# Designing a minibinder for a BlaI/MecI family repressor

The target is a transcriptional repressor of the BlaI/MecI family from Bacteroidota, or possibly one domain of it.

Target sequence: MNNVQPTESELEILQVLWQFKKATVRQVHEVLASKRDIGYTTTLKLMQIMTEKKLLKRDTNQRVHIYQPIIGQSSVEQSLMQKIKKNLFRGSTSQLVIGALSSDPISQSELQEIRDYLNSYEKTNHSSNPPKP

The site is largely helical and mixes hydrophobic, polar and charged side chains. It draws on a stretch near the target's N terminus and on helices and loops in the second half of the chain.

The starting minibinder, 71 residues long: SEEYNPNVLTKDDERISIMMANFRIDKARDKIKELRKAMGKKGAAPLVKKQKTDIKLLKRFAKMFQRAVNQ

Modelled complex:
């Protein structure tokens, strides 16, 4: 099972590291603490656990350890989207799109942007038909 | 499996979805600031409009997840 879903706290840390590319525990903690009440020791423990879970890697070549994310943003997004589509929309992409359009009133400007995206997608699929060998 | 409930999405899944959308929104806002600083407000306008469109779509995506979990 390689369908990795970080917890909310783990994702907070990942998002700092996706932004910074690499960081120490103190650098991550300073960002988290600016947003909510969290202790340095809690951040340290989370990042150690995340390293054990192979969500992060730790570079110990420097006196202060530097962490980098192993798991990418797009991987988490894809895994989450498939879970949502499967569980709420019976695996149907069309039902997912319909659900998103129905969730709030939509302006004519936003509708046009969505229409443009769909037209672009349709053009790409048409253009990508393989030529006969 | 014991969690065969069609409501398998958790509060964590909703929060994670909103957090992922907000992360992309924040990066788009930072890009707007970069574009305006590099090109001036008028010069950046077409590229800024593209970023603002992405922000609108991401916000709709986040609202969809919030409603799904709260139901």
């Amino acid at each position: 099972m390689n369908n990795v879903q970080p917890t909310e706290s783990e994702l907070e840390i990942l998002q700092v590291l996706w932004q910074f590319k690499k960081a120490t525990v103190r650098q991550v903690h300073e960002v988290l603490a600016s947003k909510r009440d969290i202790g340095y020791t809690t951040t340290l423990k989370l990042m150690q656990i995340m390293t054990e879970k192979k969500l992060l890697k730790r570079d110990t070549n420097q006196r202060v350890h530097i962490y980098q994310p192993i798991i990418g943003q797009s991987s988490v997004e894809q895994s989450l989207m498939q879970k949502i589509k499967k569980n709420l929309f019976r695996g149907s992409t069309s039902q997912l799109v319909i659900g998103a359009l129905s969730s709030d009133p939509i302006s004519q400007s936003e509708l046009q942007e969505i229409r443009d995206y769909l037209n672009s997608y349709e053009k790409t699929n048409h253009s990508s038909n393989p030529p006969k060998p | 499996s014991e969690e065969y409930n069609p409501n398998v999405l958790t509060k964590d899944d909703e929060r994670i979805s909103i957090m992922m959308a907000n992360f992309r929104i924040d990066k788009a806002r930072d890009k707007i600031k970069e574009l305006r600083k590099a090109m001036g407000k008028k010069g950046a306008a077409p590229l800024v409009k593209k970023q603002k469109t992405d922000i609108k779509l991401l916000k709709r995506f986040a609202k969809m997840f919030q409603r799904a979990v709260n139901q």

All structures and binding outcomes here are computed predictions rather than measurements. Each trial mutates the best design so far, initially the starting sequence, and is compared with it. Only improvements are carried forward. Residues belong to the binder unless identified as the target's.

## Trial 1: R24H

I only have budget for variants predicted to improve binding. Does R24H qualify?

Result: It doesn't; predicted binding goes down. Histidine is shorter than arginine and mostly uncharged. Neither version of this helix 1 residue can be placed reliably against the target, so contacts cannot explain the loss.

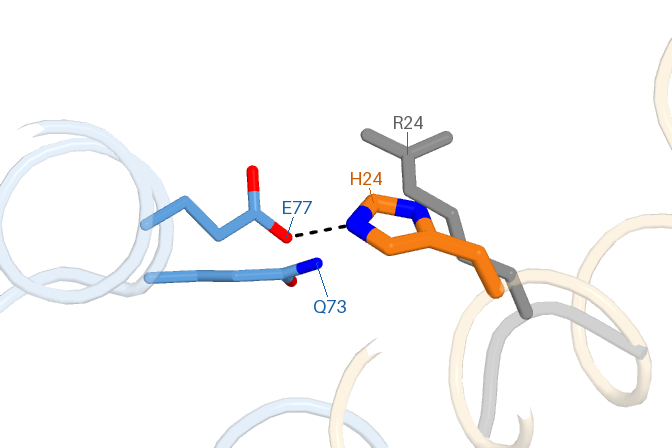
R24H with target Q73 and E77, showing the old side chain in gray, the new one in orange and target residues in blue. Each close-up shows one of several predicted models, with close polar atoms joined by dashes; some don't hold up in repeat predictions, and the text doesn't count them.

## Trial 2: R67W

Is the R67W variant expected to bind less well than the best design so far?

Result: No, comparable binding is predicted. A large aromatic ring replaces a positive charge on helix 2, and the binder's placement remains uncertain.

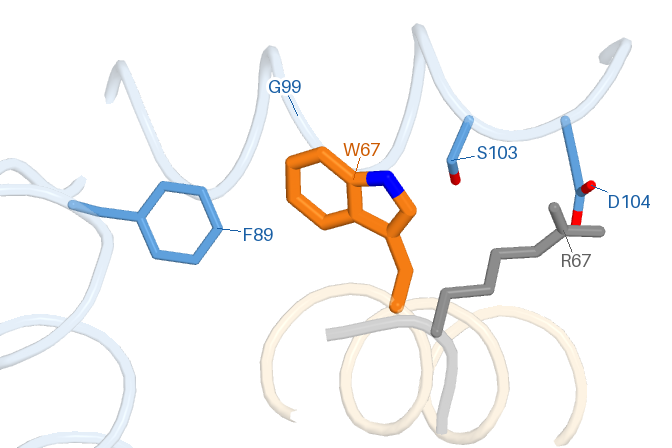
R67W with target F89, G99, S103 and D104.

## Trial 3: K27E

True or false: K27E weakens predicted binding.

Result: False; predicted binding barely shifts. The mutation reverses a charge on helix 1, with no dependable binding arrangement before or after.

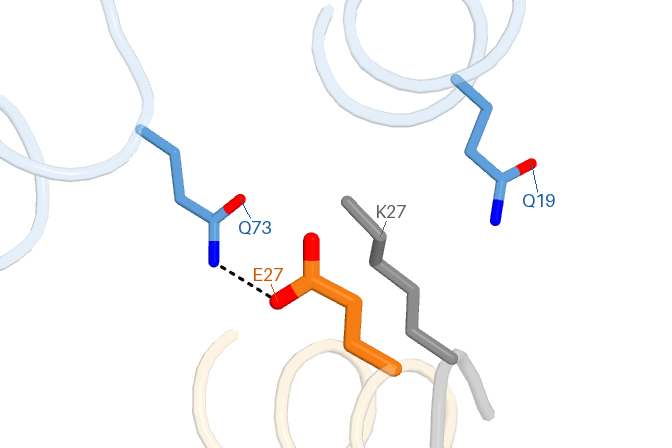
K27E with target Q19 and Q73.

## Trial 4: I16L and M20L

My budget covers only predicted improvements. Does I16L with M20L qualify?

Result: It doesn't; computed binding is flat. Helix 1 does acquire a defined position, with L16 against target Q5, E8 and L11, and L20 against target L11, V76 and E77. These contacts bring no overall advantage, so the starting design stays.

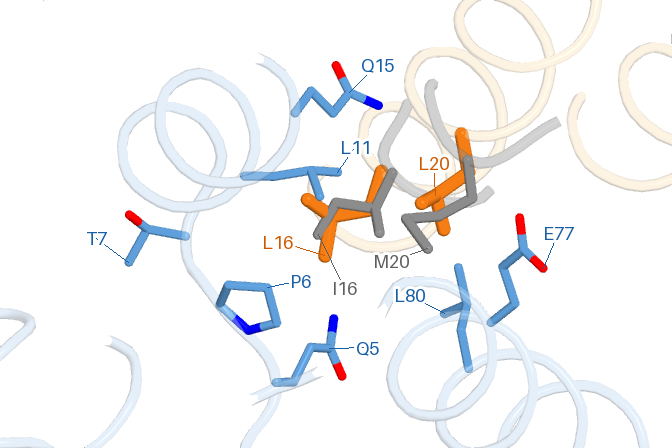
I16L and M20L with target Q5, L11, E77 and L80.

## Trial 5: D13L and R15E

Is the variant with D13L and R15E expected to bind less well than the best design so far?

Result: Yes, it is predicted to bind more weakly. On helix 1, an acid becomes hydrophobic and a positive charge becomes negative. Neither design docks convincingly, leaving the cause open.

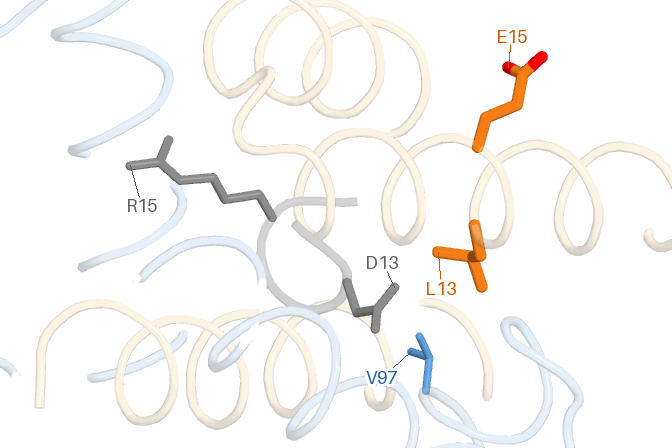
D13L and R15E with target V97, the old binder superimposed on the new pose.

## Trial 6: D12R

True or false: D12R makes the design a weaker predicted binder.

Result: False, it is predicted to become far stronger, and D12R is carried forward. The binder now has a defined position, yet R12, on helix 1, only grazes target T7. That hardly explains the gain. One possibility is that reversing the charge eases repulsion from the acidic stretch around target E8 and E12.

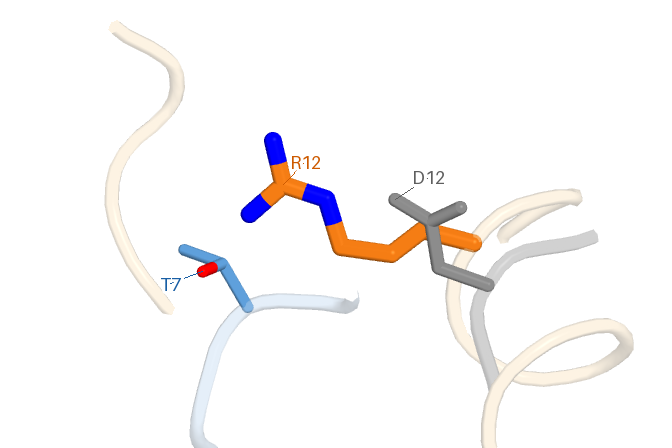
D12R with target T7.

## Trial 7: R60H

I can only fund variants predicted to bind better. Does R60H qualify?

Result: It doesn't; predicted binding falls sharply. From helix 2, R60 hydrogen bonds to the backbone of target A100, D104 and P105 and forms a salt bridge with target E110. With H60, the binder's placement becomes unreliable. Histidine probably lacks the reach, charge and multiple hydrogen bond donors needed to hold this target loop.

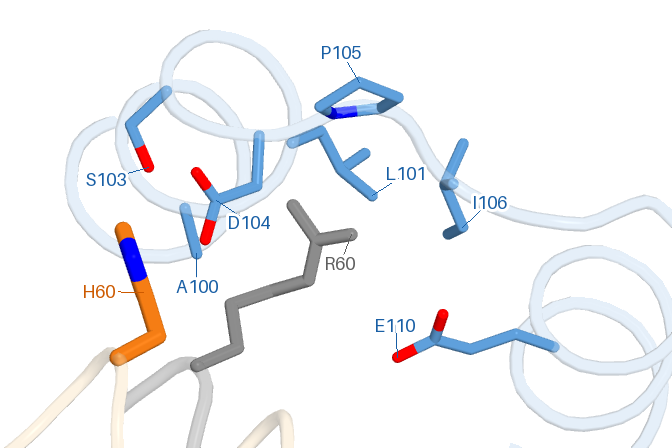
R60H with target A100, D104, P105 and E110.

## Trial 8: R67K

Is the R67K variant expected to bind less well than the best design so far?

Result: Yes, its predicted binding is weaker. R67 hydrogen bonds to the backbone of target S103, whereas K67 finds no lasting partner. Both are positive, so arginine's longer, forked side chain may be what matters. R67W made little difference earlier, but in a design where this bond was not established.

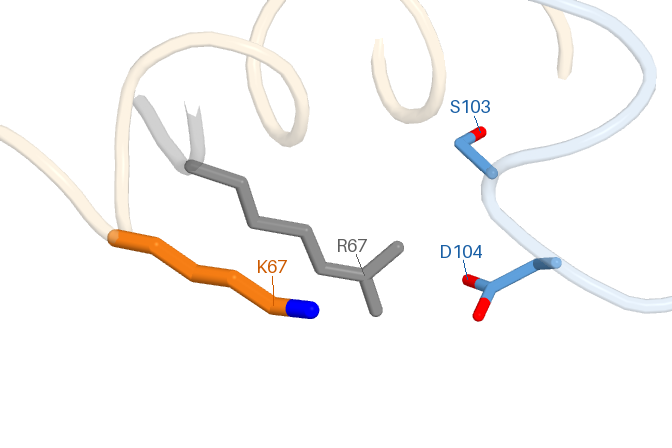
R67K with target S103 and D104.

## Trial 9: R15N and M19Y

True or false: R15N with M19Y weakens modelled binding.

Result: True, modelled binding becomes much weaker. On helix 1, R15 forms a salt bridge with target E8, while M19 lies against target E8, L11 and E12 and shares a backbone hydrogen bond with target Q15. The variant no longer docks convincingly. The lost charge, the bulky ring or both could be responsible.

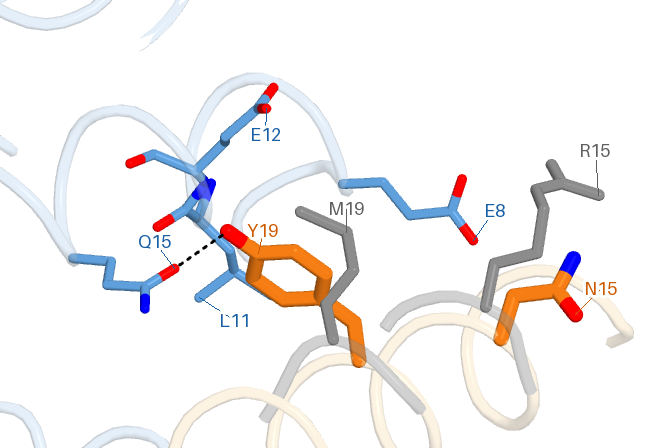
R15N and M19Y with target E8, L11, E12 and Q15.

## Trial 10: R15T and K27A

Only predicted gains fit my budget. Does R15T with K27A qualify?

Result: It doesn't; predicted binding drops. T15 still touches target E8 but cannot form the salt bridge, and A27 gives up lysine's glancing contact with target Q73. Nearby, M19 loses its contact with target E12 and its bond to target Q15. The missing salt bridge is a plausible cause, though neither mutation is tested alone.

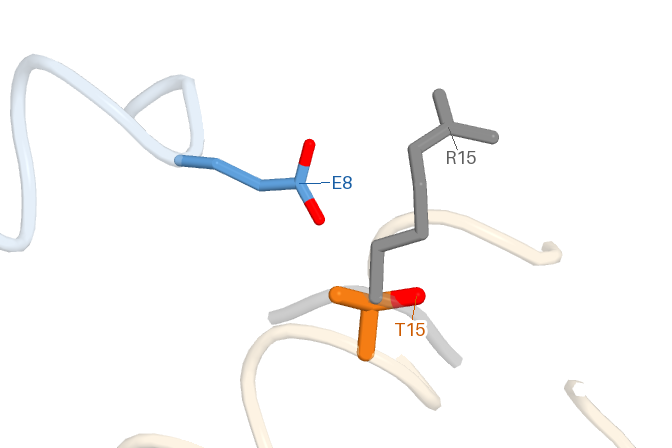
R15T with target E8.

## Trial 11: K49H

Would the K49H variant be expected to bind less well than the best design so far?

Result: Yes, it is expected to bind more weakly. K49, on helix 2, has no consistent partner, while H49 rests against target E113. Elsewhere, L57 and F61 gain packing, but P6 loses a backbone hydrogen bond to target N87 and A68 leaves target L88. This mixed exchange does not clearly explain the decline.

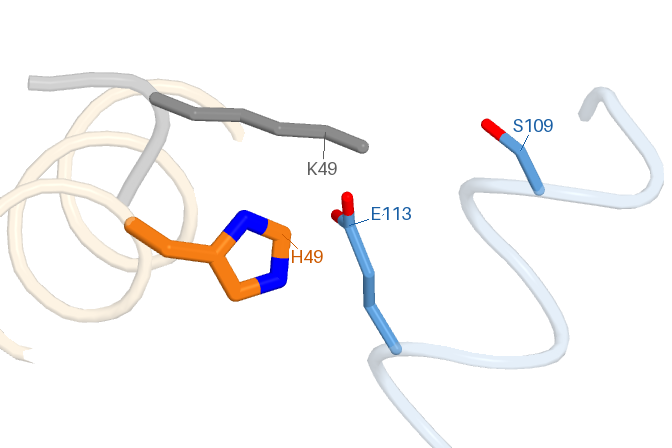
K49H with target S109 and E113.

## Trial 12: I16L and D54L

True or false: I16L with D54L weakens predicted binding.

Result: False, predicted binding strengthens, and both mutations are carried forward. I16 touches target L11, and L16 adds target Q5 and E8. On helix 2, the previously unengaged position 54 now meets target Y117, and neighbouring T53 gains target I114 and Y117. Leucine plausibly suits that aromatic surface better than aspartate does. I16L also appeared in the neutral pair of trial 4, but neither trial isolates its contribution.

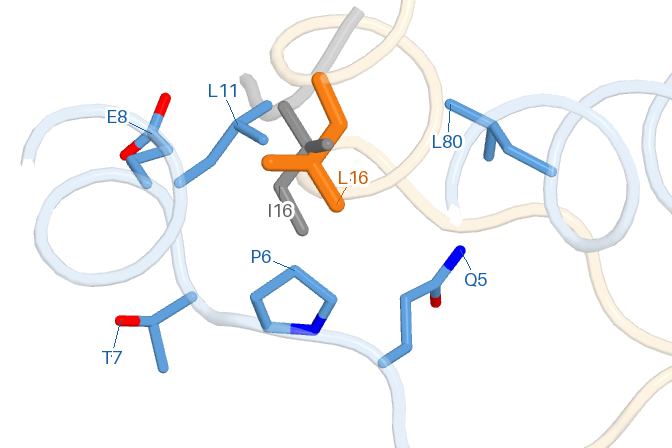
I16L with target Q5, E8, L11 and L80.

## Trial 13: F65K

I only have budget for predicted improvements. Does F65K qualify?

Result: It doesn't; computed binding drops steeply. F65, on helix 2, sits against target I84, and with K65 the binder cannot be positioned reliably. Placing a charge against this hydrophobic surface is probably costly.

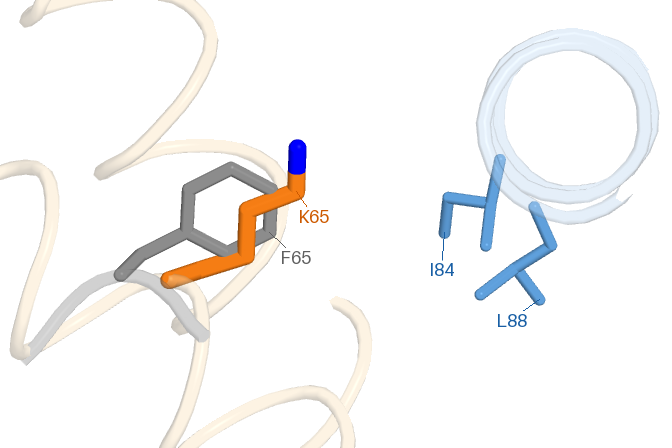
F65K with target I84 and L88.

## Trial 14: F23Y

Is the F23Y variant expected to bind less well than the best design so far?

Result: No, comparable binding is predicted, and F23 stays. Either ring on helix 1 contacts target Q15, W18 and Q73, although tyrosine loses target Q19. The shared ring appears to do the work, with little effect from the hydroxyl.

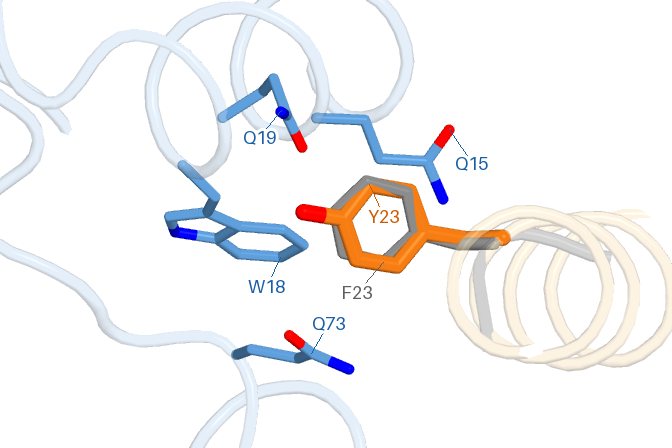
F23Y with target Q15, W18, Q19 and Q73.

## Trial 15: N7D and S17A

True or false: N7D with S17A weakens computed binding.

Result: False; computed binding hardly moves, and neither is kept. In a binder loop, N7 hydrogen bonds to target K86. D7 makes a salt bridge there and adds a backbone hydrogen bond to target N87, but Y4 and N5 lose contacts, perhaps cancelling the benefit. On helix 1, both S17 and A17 merely brush target L80 and I84.

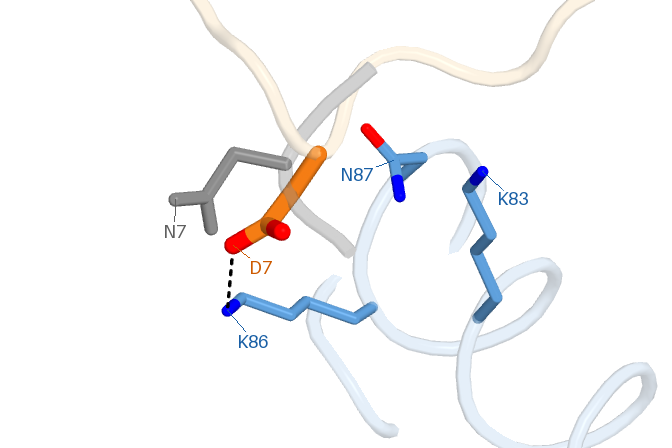
N7D with target K83, K86 and N87.

## Trial 16: F61Y and F65W

My budget is reserved for better predicted binders. Does F61Y with F65W qualify?

Result: It doesn't; predicted binding goes down. On helix 2, F61 contacts target M81 and L96, while Y61 keeps only the latter. W65 retains target I84 and adds target L88. Contacts also shift on helix 1, where M19 loses target E12 and F23 loses target Q73. One or both larger side chains may disturb the overall fit.

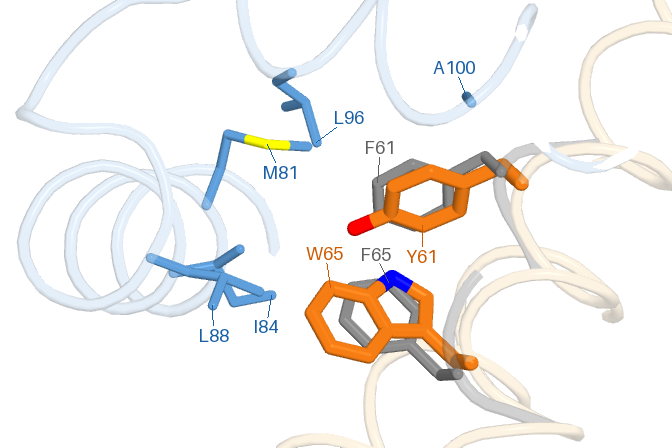
F61Y and F65W with target M81, I84, L88, L96 and A100.

## Trial 17: K27Q

Would the K27Q variant be expected to bind less well than the best design so far?

Result: No; it is predicted to bind better, and K27Q is carried forward. K27 only skims target Q19, whereas Q27 hydrogen bonds to target Q73. L16 gains target L80 and M20 gains target L11 and W18, although P6 and D13 lose contacts. The amide's bond may matter more than removing the charge, since neither K27E nor the pair containing K27A improved earlier designs.

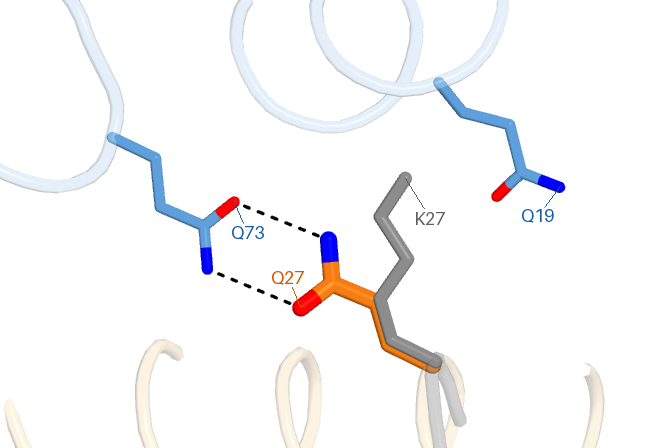
K27Q with target Q19 and Q73.

## Trial 18: M19L and F23T

True or false: M19L with F23T weakens predicted binding.

Result: True, predicted binding becomes far weaker. L19 keeps target L11 and E12 but loses target E8 and the backbone bond to target Q15. T23 hydrogen bonds to target Q15 but no longer reaches target W18 or Q73, and M20 also leaves target W18. Lost packing over that tryptophan may matter, though the two mutations' effects cannot be separated.

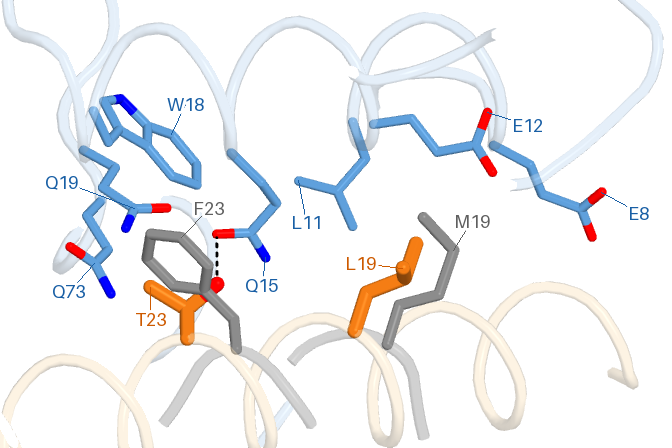
M19L and F23T with target E8, L11, E12, Q15, W18 and Q73.

## The final design: D12R, I16L, K27Q and D54L

The overall best is the design from trial 17. It is predicted to bind far better than the start, with a confidently modelled interface.

Final sequence: SEEYNPNVLTKRDERLSIMMANFRIDQARDKIKELRKAMGKKGAAPLVKKQKTLIKLLKRFAKMFQRAVNQ

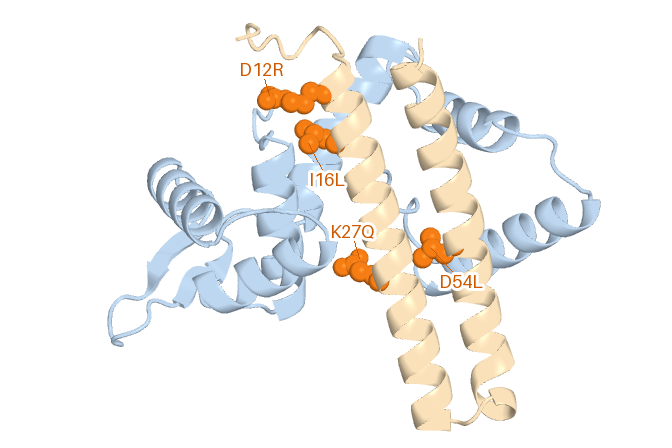
The whole final complex, with the target pale blue, the binder pale orange and side chains that differ from the start as orange spheres.

## What this target wants from a binder

On helix 1, the predictions favor hydrophobic L16, M19 and M20 around target L11, and an aromatic ring at 23 against target W18. Polar residues flank this patch: arginine at 12, arginine at 15 for target E8, and glutamine at 27 for target Q73.

On helix 2, they favor arginines at 60 and 67, which hydrogen bond to the target backbone around its residues S103 and D104. Phenylalanines at 61 and 65 cover target L96 and I84 respectively, and leucine at 54, tested only alongside L16, meets target Y117.

The predictions argue against aspartate at 12, histidine at 24, 49 or 60, and lysine at 65 or 67. Pairs that remove R15, replace M19 or enlarge both F61 and F65 also fare worse. Added contacts do not ensure better predicted binding, so judge each mutation by its effect on the whole interface.